Antibody mutations against a BACON domain-containing protein

The target was a BACON domain-containing protein from unclassified Flavobacteriales.

Target, whose residues carry no prefix: MADTFHMVNADITTSDPTVLTAGSGETLVVVGCQVSNMHASTACWLTATVYQSGGGTNAILCKEVSIPINDAFNPIQGKLVLETGDYIKMDAQANSSLEATISYLKQT

Starting Fv, numbered sequentially along its heavy (H:) and light (L:) chains: VH: QVQLQQSGPELVKPGASVKMSCKASGYTFTDYDIGWVKQRTGQGLEWIGEIDAFEGKIYYNEKFKDKATLTADKSSNTAYMQLSSLTSEDSAVYFCARDSEESAAYFAYWGQGTTVTVSS VL: DIELTQSPASLSASVGETVTITCRASGNIGDKVAWYQQKQGKSPQLLVYKADNLEDGVPSRFSGSGSGTQYSLKINSLQPEDFGSYYCQHNYEDDRFTFGGGTKLEIK

The two are predicted to dock like this:
């Protein structure tokens, strides 16, 4: 069993990309999440959703929350645990505006 | 009002290249992406790619990555597409389109199309 | 890659009739579905986004529905200006813009 710390970056596009997935035999504890709007002139909304694998449910973490220019938003209020096969998707109003950074602890 | 004005029809020979334009007006050019769509006569729509007019980042359909080159000129509010090594399969109408204010996942505004005819 | 299959490929109808055009996805695409109208010799026009949201300025006789892998565009009480071609489109995940094969709606 190993506990390791990781970070992932993701460009958030309008295609609802998967930004983080817990692999086989993994438990991930998300300890930080920041979504920044890099666009100089246009606000951009974010929708973030967590999914449970194996026929589980999903939950909207935020729905179309507008992030102002030169600003950022944290859609995860506290810690979020992902078990094997669980994943997070993020959807953006526009391409080339939102960038996510997710910090997590991986337990195997 | 948002308008996309495309360049006129092109008659070209096989093996040549063609560069067409899409001039935008009625909005801030750098705030939205410009997409390109191909339509052969009597056939459906095929997405070629799109360009972010702000950062210049380009997204290509893999089928067109070696065929099409997308550029944008902020100073003239104009997007361009160049098609290379033309064959009869490239004869089509080519549309430019701008995404929706509600979501960039959808094309809300379209140019009138540029007809390219490749004749042997 | 998730493909879209439209049916029928063509249909004939009279003014005043109600028609339904379907779009079937080869995998789940959620609500990432749009419908476009294209009149002969013209550019496409957006009708419906997010599967069932009507674009501003589109007559209320148009409606979209569906989820998962099955989507429909319904046109109530056809008008002369409704004849033309119709395309569904998705942009789910890494499929940036995939169009269906189209449906040609002709006057009887």
């Amino acid at each position: 069993m190993a506990d390791t710390f990781h970070m992932v970056n993701a460009d958030i596009t309008t295609s609802d990309p998967t930004v983080l997935t817990a692999g086989s035999g993994e438990t991930l504890v998300v300890v930080g999440c920041q979504v920044s709007n890099m666009h100089a002139s246009t606000a951009c909304w974010l929708t973030a959703t967590v999914y449970q694998s194996g026929g589980g449910t999903n939950a909207i973490l935020c729905k179309e929350v507008s992030i102002p220019i030169n600003d950022a938003f944290n859609p995860i209020q506290g810690k979020l645990v992902l078990e094997t096969g669980d994943y997070i998707k993020m959807d953006a109003q526009a391409n080339s505006s939102l960038e996510a950074t997710i910090s997590y602890l991986k337990q195997t | 009002q948002v308008q996309l004005q495309q360049s006129g029809p092109e008659l070209v020979k096989p093996g040549a290249s063609v560069k067409m334009s899409c001039k935008a007006s009625g909005y801030t050019f750098t705030d939205y992406d410009i997409g390109w769509v191909k339509q052969r006569t009597g056939q459906g729509l095929e997405w070629i790619g799109e360009i972010d007019a702000f950062e210049g980042k380009i997204y290509y359909n893999e089928k067109f990555k070696d065929k099409a080159t997308l550029t944008a000129d902020k100073s003239s509010n104009t997007a361009y597409m160049q098609l290379s090594s033309l064959t009869s399969e490239d004869s089509a109408v080519y549309f430019c389109a701008r995404d929706s204010e509600e979501s960039a996942a959808y094309f809300a505004y379209w140019g009138q199309g540029t007809t390219v005819t490749v004749s042997s | 890659d998730i493909e879209l299959t439209q049916s029928p490929a063509s249909l004939s109808a009279s003014v005043g009739e109600t028609v339904t055009i379907t779009c079937r996805a080869s995998g789940n695409i959620g609500d990432k579905v749009a419908w476009y109208q294209q009149k002969q010799g013209k550019s496409p026009q957006l009708l419906v986004y997010k599967a069932d949201n009507l674009e501003d300025g589109v007559p209320s006789r148009f409606s979209g529905s569906g989820s998962g892998t099955q989507y429909s565009l319904k046109i109530n009480s056809l008008q002369p200006e409704d004849f033309g071609s119709y395309y569904c489109q998705h942009n789910y995940e890494d499929d940036r813009f995939t169009f269906g094969g189209g449906t040609k709606l002709e006057i009887k």

All structures and binding outcomes here were computed, and none was measured.

1. H:D31F + H:F54V + L:Y92K seemed to hurt predicted binding, and no reliable pose emerged. In the parent, H:Asp31 hydrogen-bonded to Ser41 and Thr42, H:Phe54 rested against Ala40, and L:Tyr92 grazed Ser15, Asp16 and Lys89. Phenylalanine cannot make those hydrogen bonds, valine has less reach, and lysine might repel Lys89, so any of the three could have contributed.

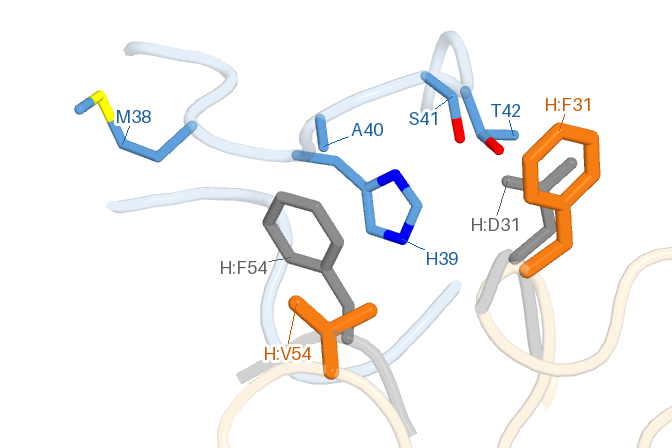
H:D31F and H:F54V near Ala40, Ser41 and Thr42, with old side chains gray, new ones orange and target residues blue. Here and below, any dashes link polar atoms that lie close in one sampled model; the text goes by what most predictions agree on, which may be fewer bonds.

2. Per the model, binding after H:T30R + H:D52K + H:F54L moved downward from the parent, with the pose uncertain. H:Thr30 had only brushed His39, but H:Asp52 had hydrogen-bonded to Ser96. Reversing that charge, or losing the ring beside Ala40, may have unsettled CDR-H2.

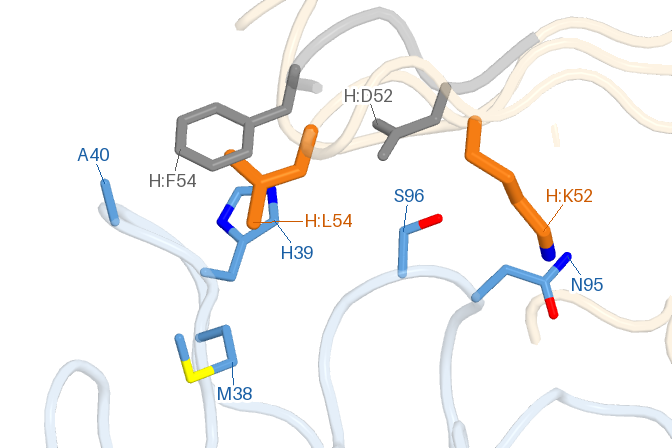
H:D52K and H:F54L, overlaid on the parent's pose, near Ala40, Asn95 and Ser96.

3. Predicted binding with H:D31E + H:E55R + L:R96L improved, and this design became the parent. H:Glu31 kept the bond to Ser41, lost Thr42 and engaged His39. Two previously idle positions joined in: H:Arg55 lay against Met38 and formed a salt bridge with Glu99, while L:Leu96 met Thr13. H:Tyr59 also gained a hydrogen bond to Asp11, though some bonds elsewhere shifted or broke. Better matching of charge and nonpolar surface plausibly helped, but the credit was shared.

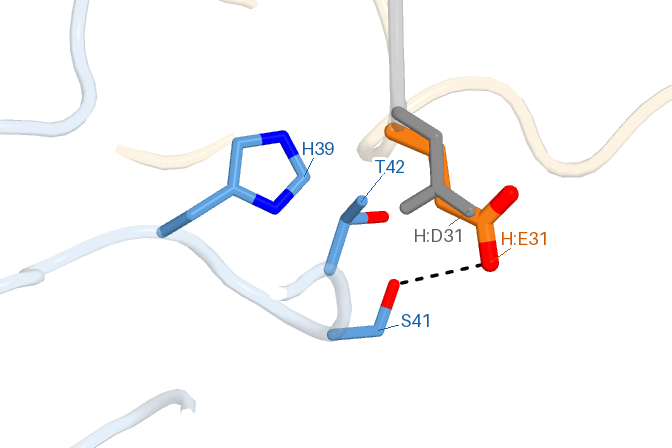
H:D31E beside His39, Ser41 and Thr42.

4. H:A104G seemed to help greatly in the model and was carried forward. This CDR-H3 residue kept its backbone-to-backbone hydrogen bond with Gln93 but gave up packing against Ala94. Elsewhere, H:Tyr59 settled against Ser96 and L:Lys50 paired with Glu64, while packing around His39 loosened. Glycine's small size and flexibility may have let the binder seat better overall.

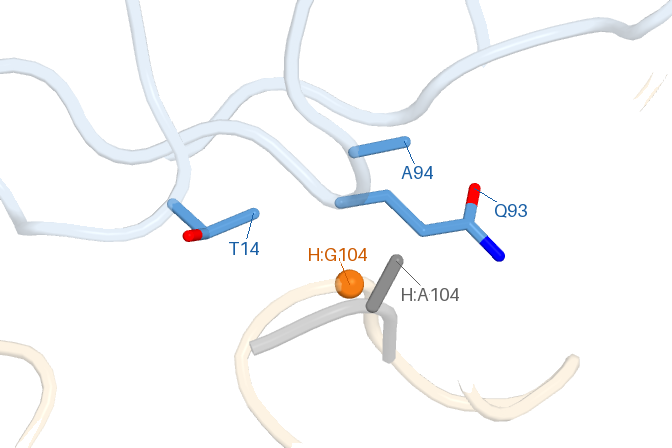
H:A104G beside Thr14, Gln93 and Ala94.

5. Modelled binding after H:R55K + L:F97N moved sharply downward. Lysine kept both of arginine's links, to Glu99 and the Ser96 backbone, and L:Phe97 had only skimmed Asn95. H:Tyr59 lost packing on Ser96, as did L:Tyr92 on Asp16. These modest changes did not explain so large a drop.

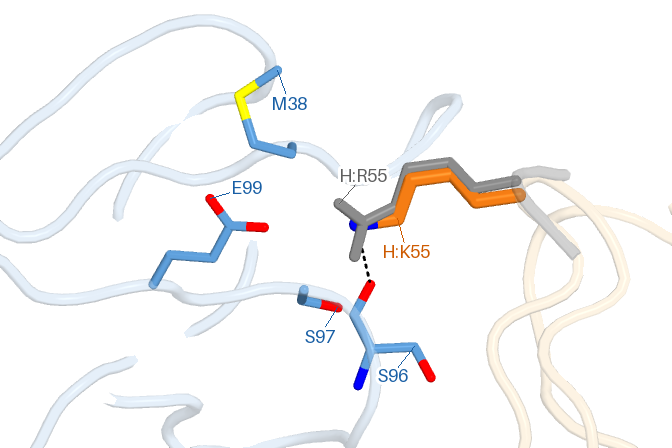
H:R55K among Met38, Ser96 and Glu99.

6. Predicted binding with H:D33G + H:E102L worsened greatly, leaving no trustworthy pose. H:Asp33 in CDR-H1 had hydrogen-bonded to Ser96, whereas H:Glu102 had been marginal to Trp45 and Gln93. Losing the aspartate's bond seemed the likelier cause, though it was not tested alone.

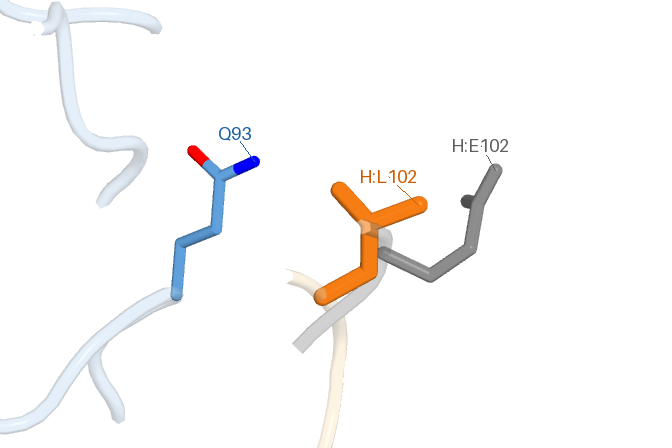
H:E102L near Gln93.

7. H:S103Y appeared to hurt computed binding. The serine had made only glancing contact with Thr14 and Gln93, and the tyrosine reached Trp45. However, H:Tyr59 lost its packing against Asp11 and Asn95 and its bond to the Ser96 backbone. The bulky ring may have bought one contact by shifting the binder away from more useful ones.

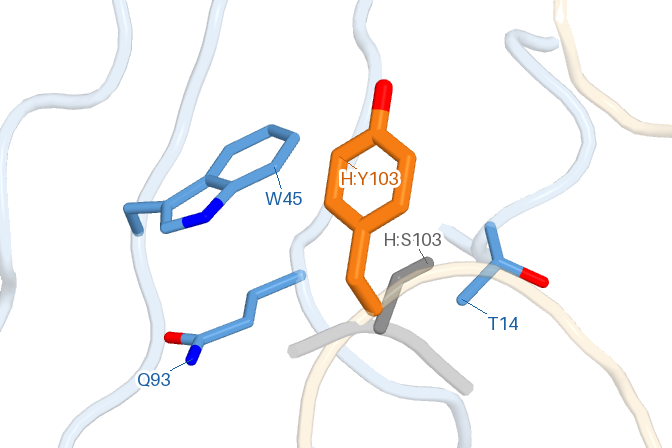
H:S103Y near Thr14, Trp45 and Gln93.

8. Per the model, H:E31H sent binding far below the parent's, and the pose became unreliable. The glutamate had bonded to Ser41 and, through a backbone hydrogen bond, to His39. Since aspartate had also been accommodated here, this polar patch may suit a carboxylate better than a largely neutral ring.

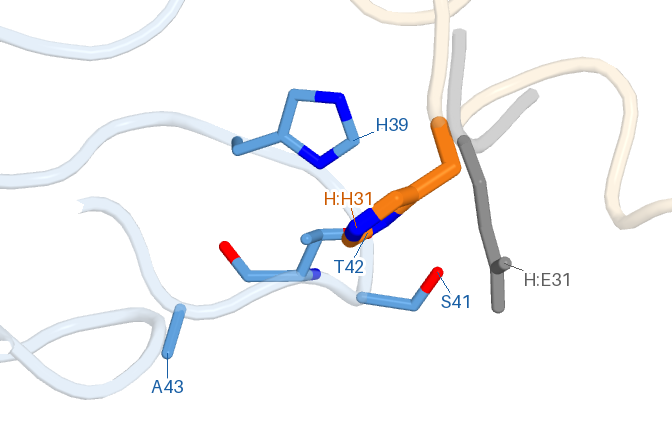
H:E31H, overlaid on the parent's pose, beside His39, Ser41 and Thr42.

9. Expected binding with H:K57E worsened. The lysine in CDR-H2 had formed a salt bridge with Asp11, and glutamate put a like charge beside it instead. H:Asp33 lost its bond to Ser96, and H:Tyr59 some of its packing. Repulsion was the natural reading of this single mutation.

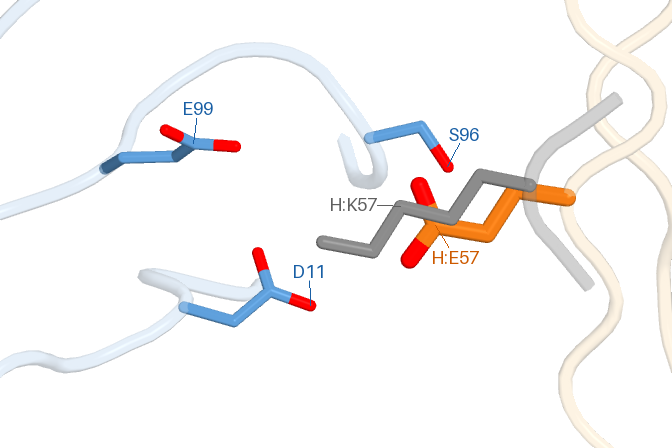
H:K57E near Asp11, Ser96 and Glu99.

10. H:E102D + H:A105T + L:E93G seemed to hurt badly in the prediction, which found no dependable pose. Both heavy-chain residues had been peripheral, but L:Glu93 in CDR-L3 had held Ser15 through backbone hydrogen bonds and Lys89 through a salt bridge. Glycine removed the charge and may have loosened the loop, making it the leading suspect.

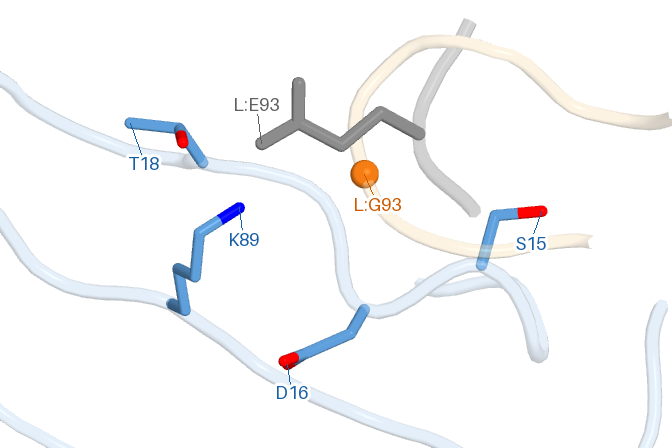
L:E93G near Ser15, Thr18 and Lys89.

11. Modelled binding after H:E31T + H:Y59T + L:E93Y fell steeply, with no settled pose. H:Tyr59 had spanned Asp11, Thr13, Asn95 and Ser96, a reach that threonine lacks. The acids facing Ser41 and Lys89 disappeared too, so the blame could not be apportioned.

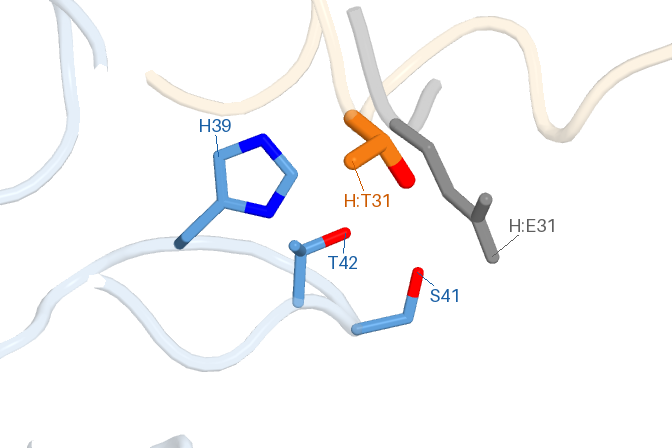
H:E31T, overlaid on the parent's pose, beside His39, Ser41 and Thr42.

12. Predicted binding with H:E50D + L:F97P worsened markedly. H:Glu50 had hydrogen-bonded to Asn95, which aspartate, one carbon shorter, scarcely reached. Proline lost phenylalanine's faint contact with the same residue, and H:Tyr59 slipped from several partners. Reach probably mattered, although proline may also have distorted CDR-L3.

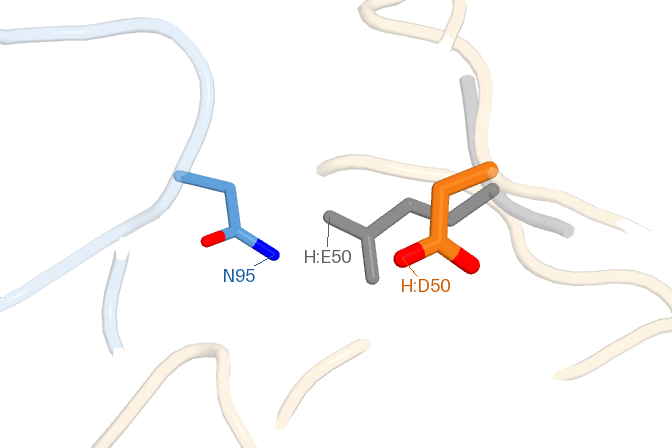
H:E50D beside Asn95.

13. H:T30A + H:S103R appeared to do considerable harm in the model. Both original residues had touched the target lightly, and neither replacement held a lasting contact. H:Glu50 and H:Tyr59 both let go of Asn95. As in design 7, a large side chain at H:103 may have displaced the binder, though here it was not the only mutation.

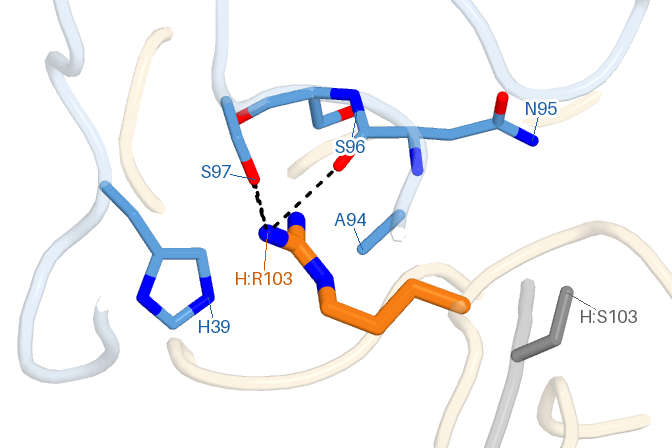
H:S103R, with the parent overlaid on the new pose, near Ala94, Asn95 and Ser96.

14. Per the model, binding after H:F54Y + H:G104A + L:E93R moved far downward, and the pose was unresolved. This design added a hydroxyl to the ring at Ala40, restored the methyl removed in design 4, and put a positive charge where an acid had paired with Lys89. The last two were plausible liabilities.

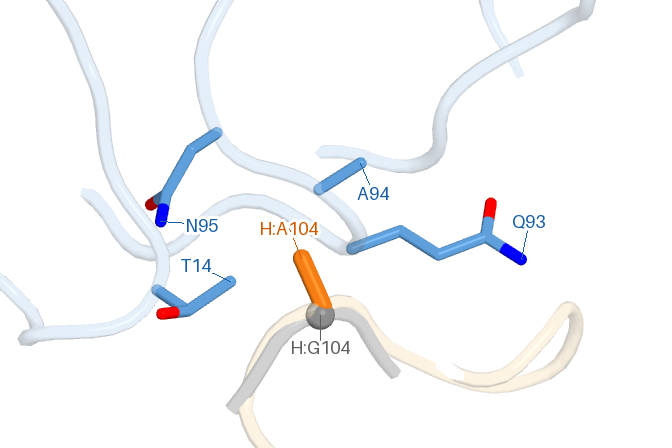
H:G104A near Thr14, Gln93 and Ala94.

15. Predicted binding with H:E102I + L:N91G improved, giving a new parent. Isoleucine, like glutamate, only grazed Trp45 and Gln93. L:Gly91 surrendered asparagine's hydrogen bonds to Thr14 and Ser15, but nearby L:Glu93 gained packing against Pro17 and bonds to Thr18. Glycine may have let CDR-L3 adjust, although isoleucine could equally have contributed.

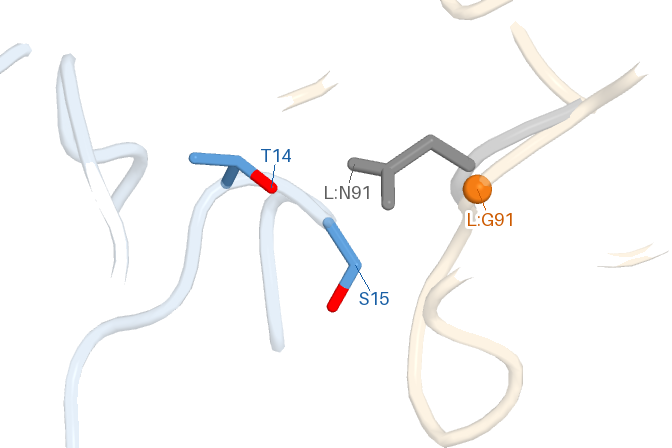
L:N91G beside Thr14 and Ser15.

16. H:D33F + H:E101K + L:Y92H seemed to hurt predicted binding severely, and no credible pose remained. H:Asp33 had bonded to Ser96, H:Glu101 had brushed Gln93, and L:Tyr92 had lain against Asp16 and Lys89, hydrogen-bonding to the latter. Replacing the small acid with a nonpolar ring, or shortening the tyrosine, could each have cost an anchor.

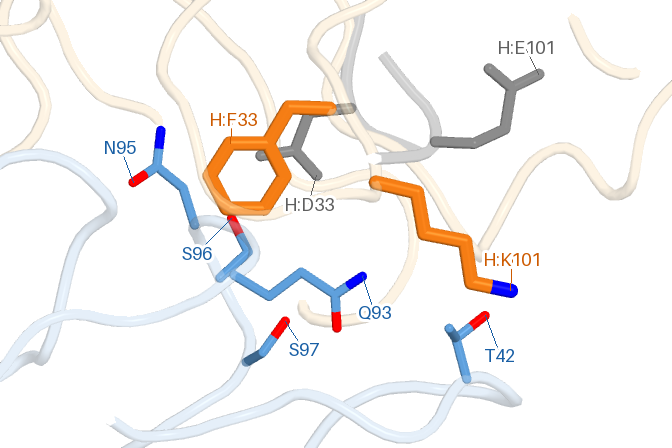
H:D33F and H:E101K, overlaid on the parent's pose, near Gln93, Asn95 and Ser96.

Design 15 was the best overall, with a confidently modelled interface and predicted binding far better than the start. It carried H:D31E + H:E55R + H:E102I + H:A104G + L:N91G + L:R96L.

Final sequence: VH: QVQLQQSGPELVKPGASVKMSCKASGYTFTEYDIGWVKQRTGQGLEWIGEIDAFRGKIYYNEKFKDKATLTADKSSNTAYMQLSSLTSEDSAVYFCARDSEISGAYFAYWGQGTTVTVSS VL: DIELTQSPASLSASVGETVTITCRASGNIGDKVAWYQQKQGKSPQLLVYKADNLEDGVPSRFSGSGSGTQYSLKINSLQPEDFGSYYCQHGYEDDLFTFGGGTKLEIK

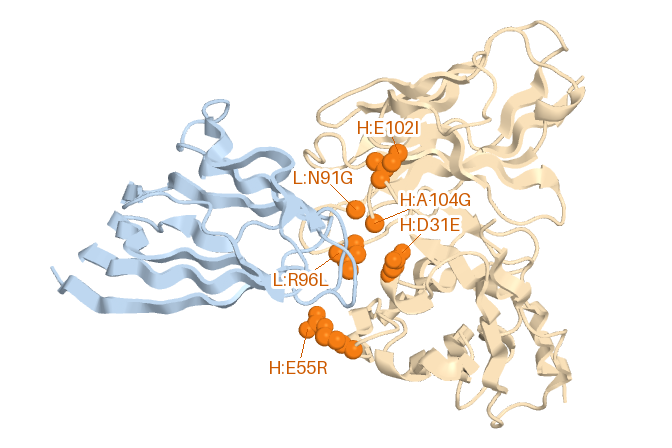
The final complex, with the target pale blue, the binder pale orange and side chains that differ from the start as orange spheres.

So what did this target want? The predictions favored complementary charges: H:Lys57 at Asp11, H:Arg55 at Glu99, L:Lys32 at Asp91, L:Lys50 at Glu64 and L:Glu93 at Lys89. Of these, only H:Lys57 was tested alone. They also favored acids as hydrogen-bond partners for the polar loops, with H:Glu31 by His39, H:Asp33 at Ser96 and the longer H:Glu50 at Asn95.

For packing, the model favored H:Tyr59 across Asp11, Thr13, Asn95 and Ser96; every unsuccessful design that kept a clear pose lost some of its contacts. H:Phe54 at Ala40, L:Tyr92 at Asp16 and Lys89, and L:Leu96 at Thr13 completed the surface. Small residues suited parts of the third loops: glycine at H:104, serine at H:103 and, less certainly, glycine at L:91.

The predictions argued against an acid facing Asp11, histidine at H:31 and bulk at H:103. Replacing H:Asp33 or L:Glu93 also fared poorly, though always alongside other mutations. A new local contact was worth little when the established ones around Asn95 and Ser96 gave way.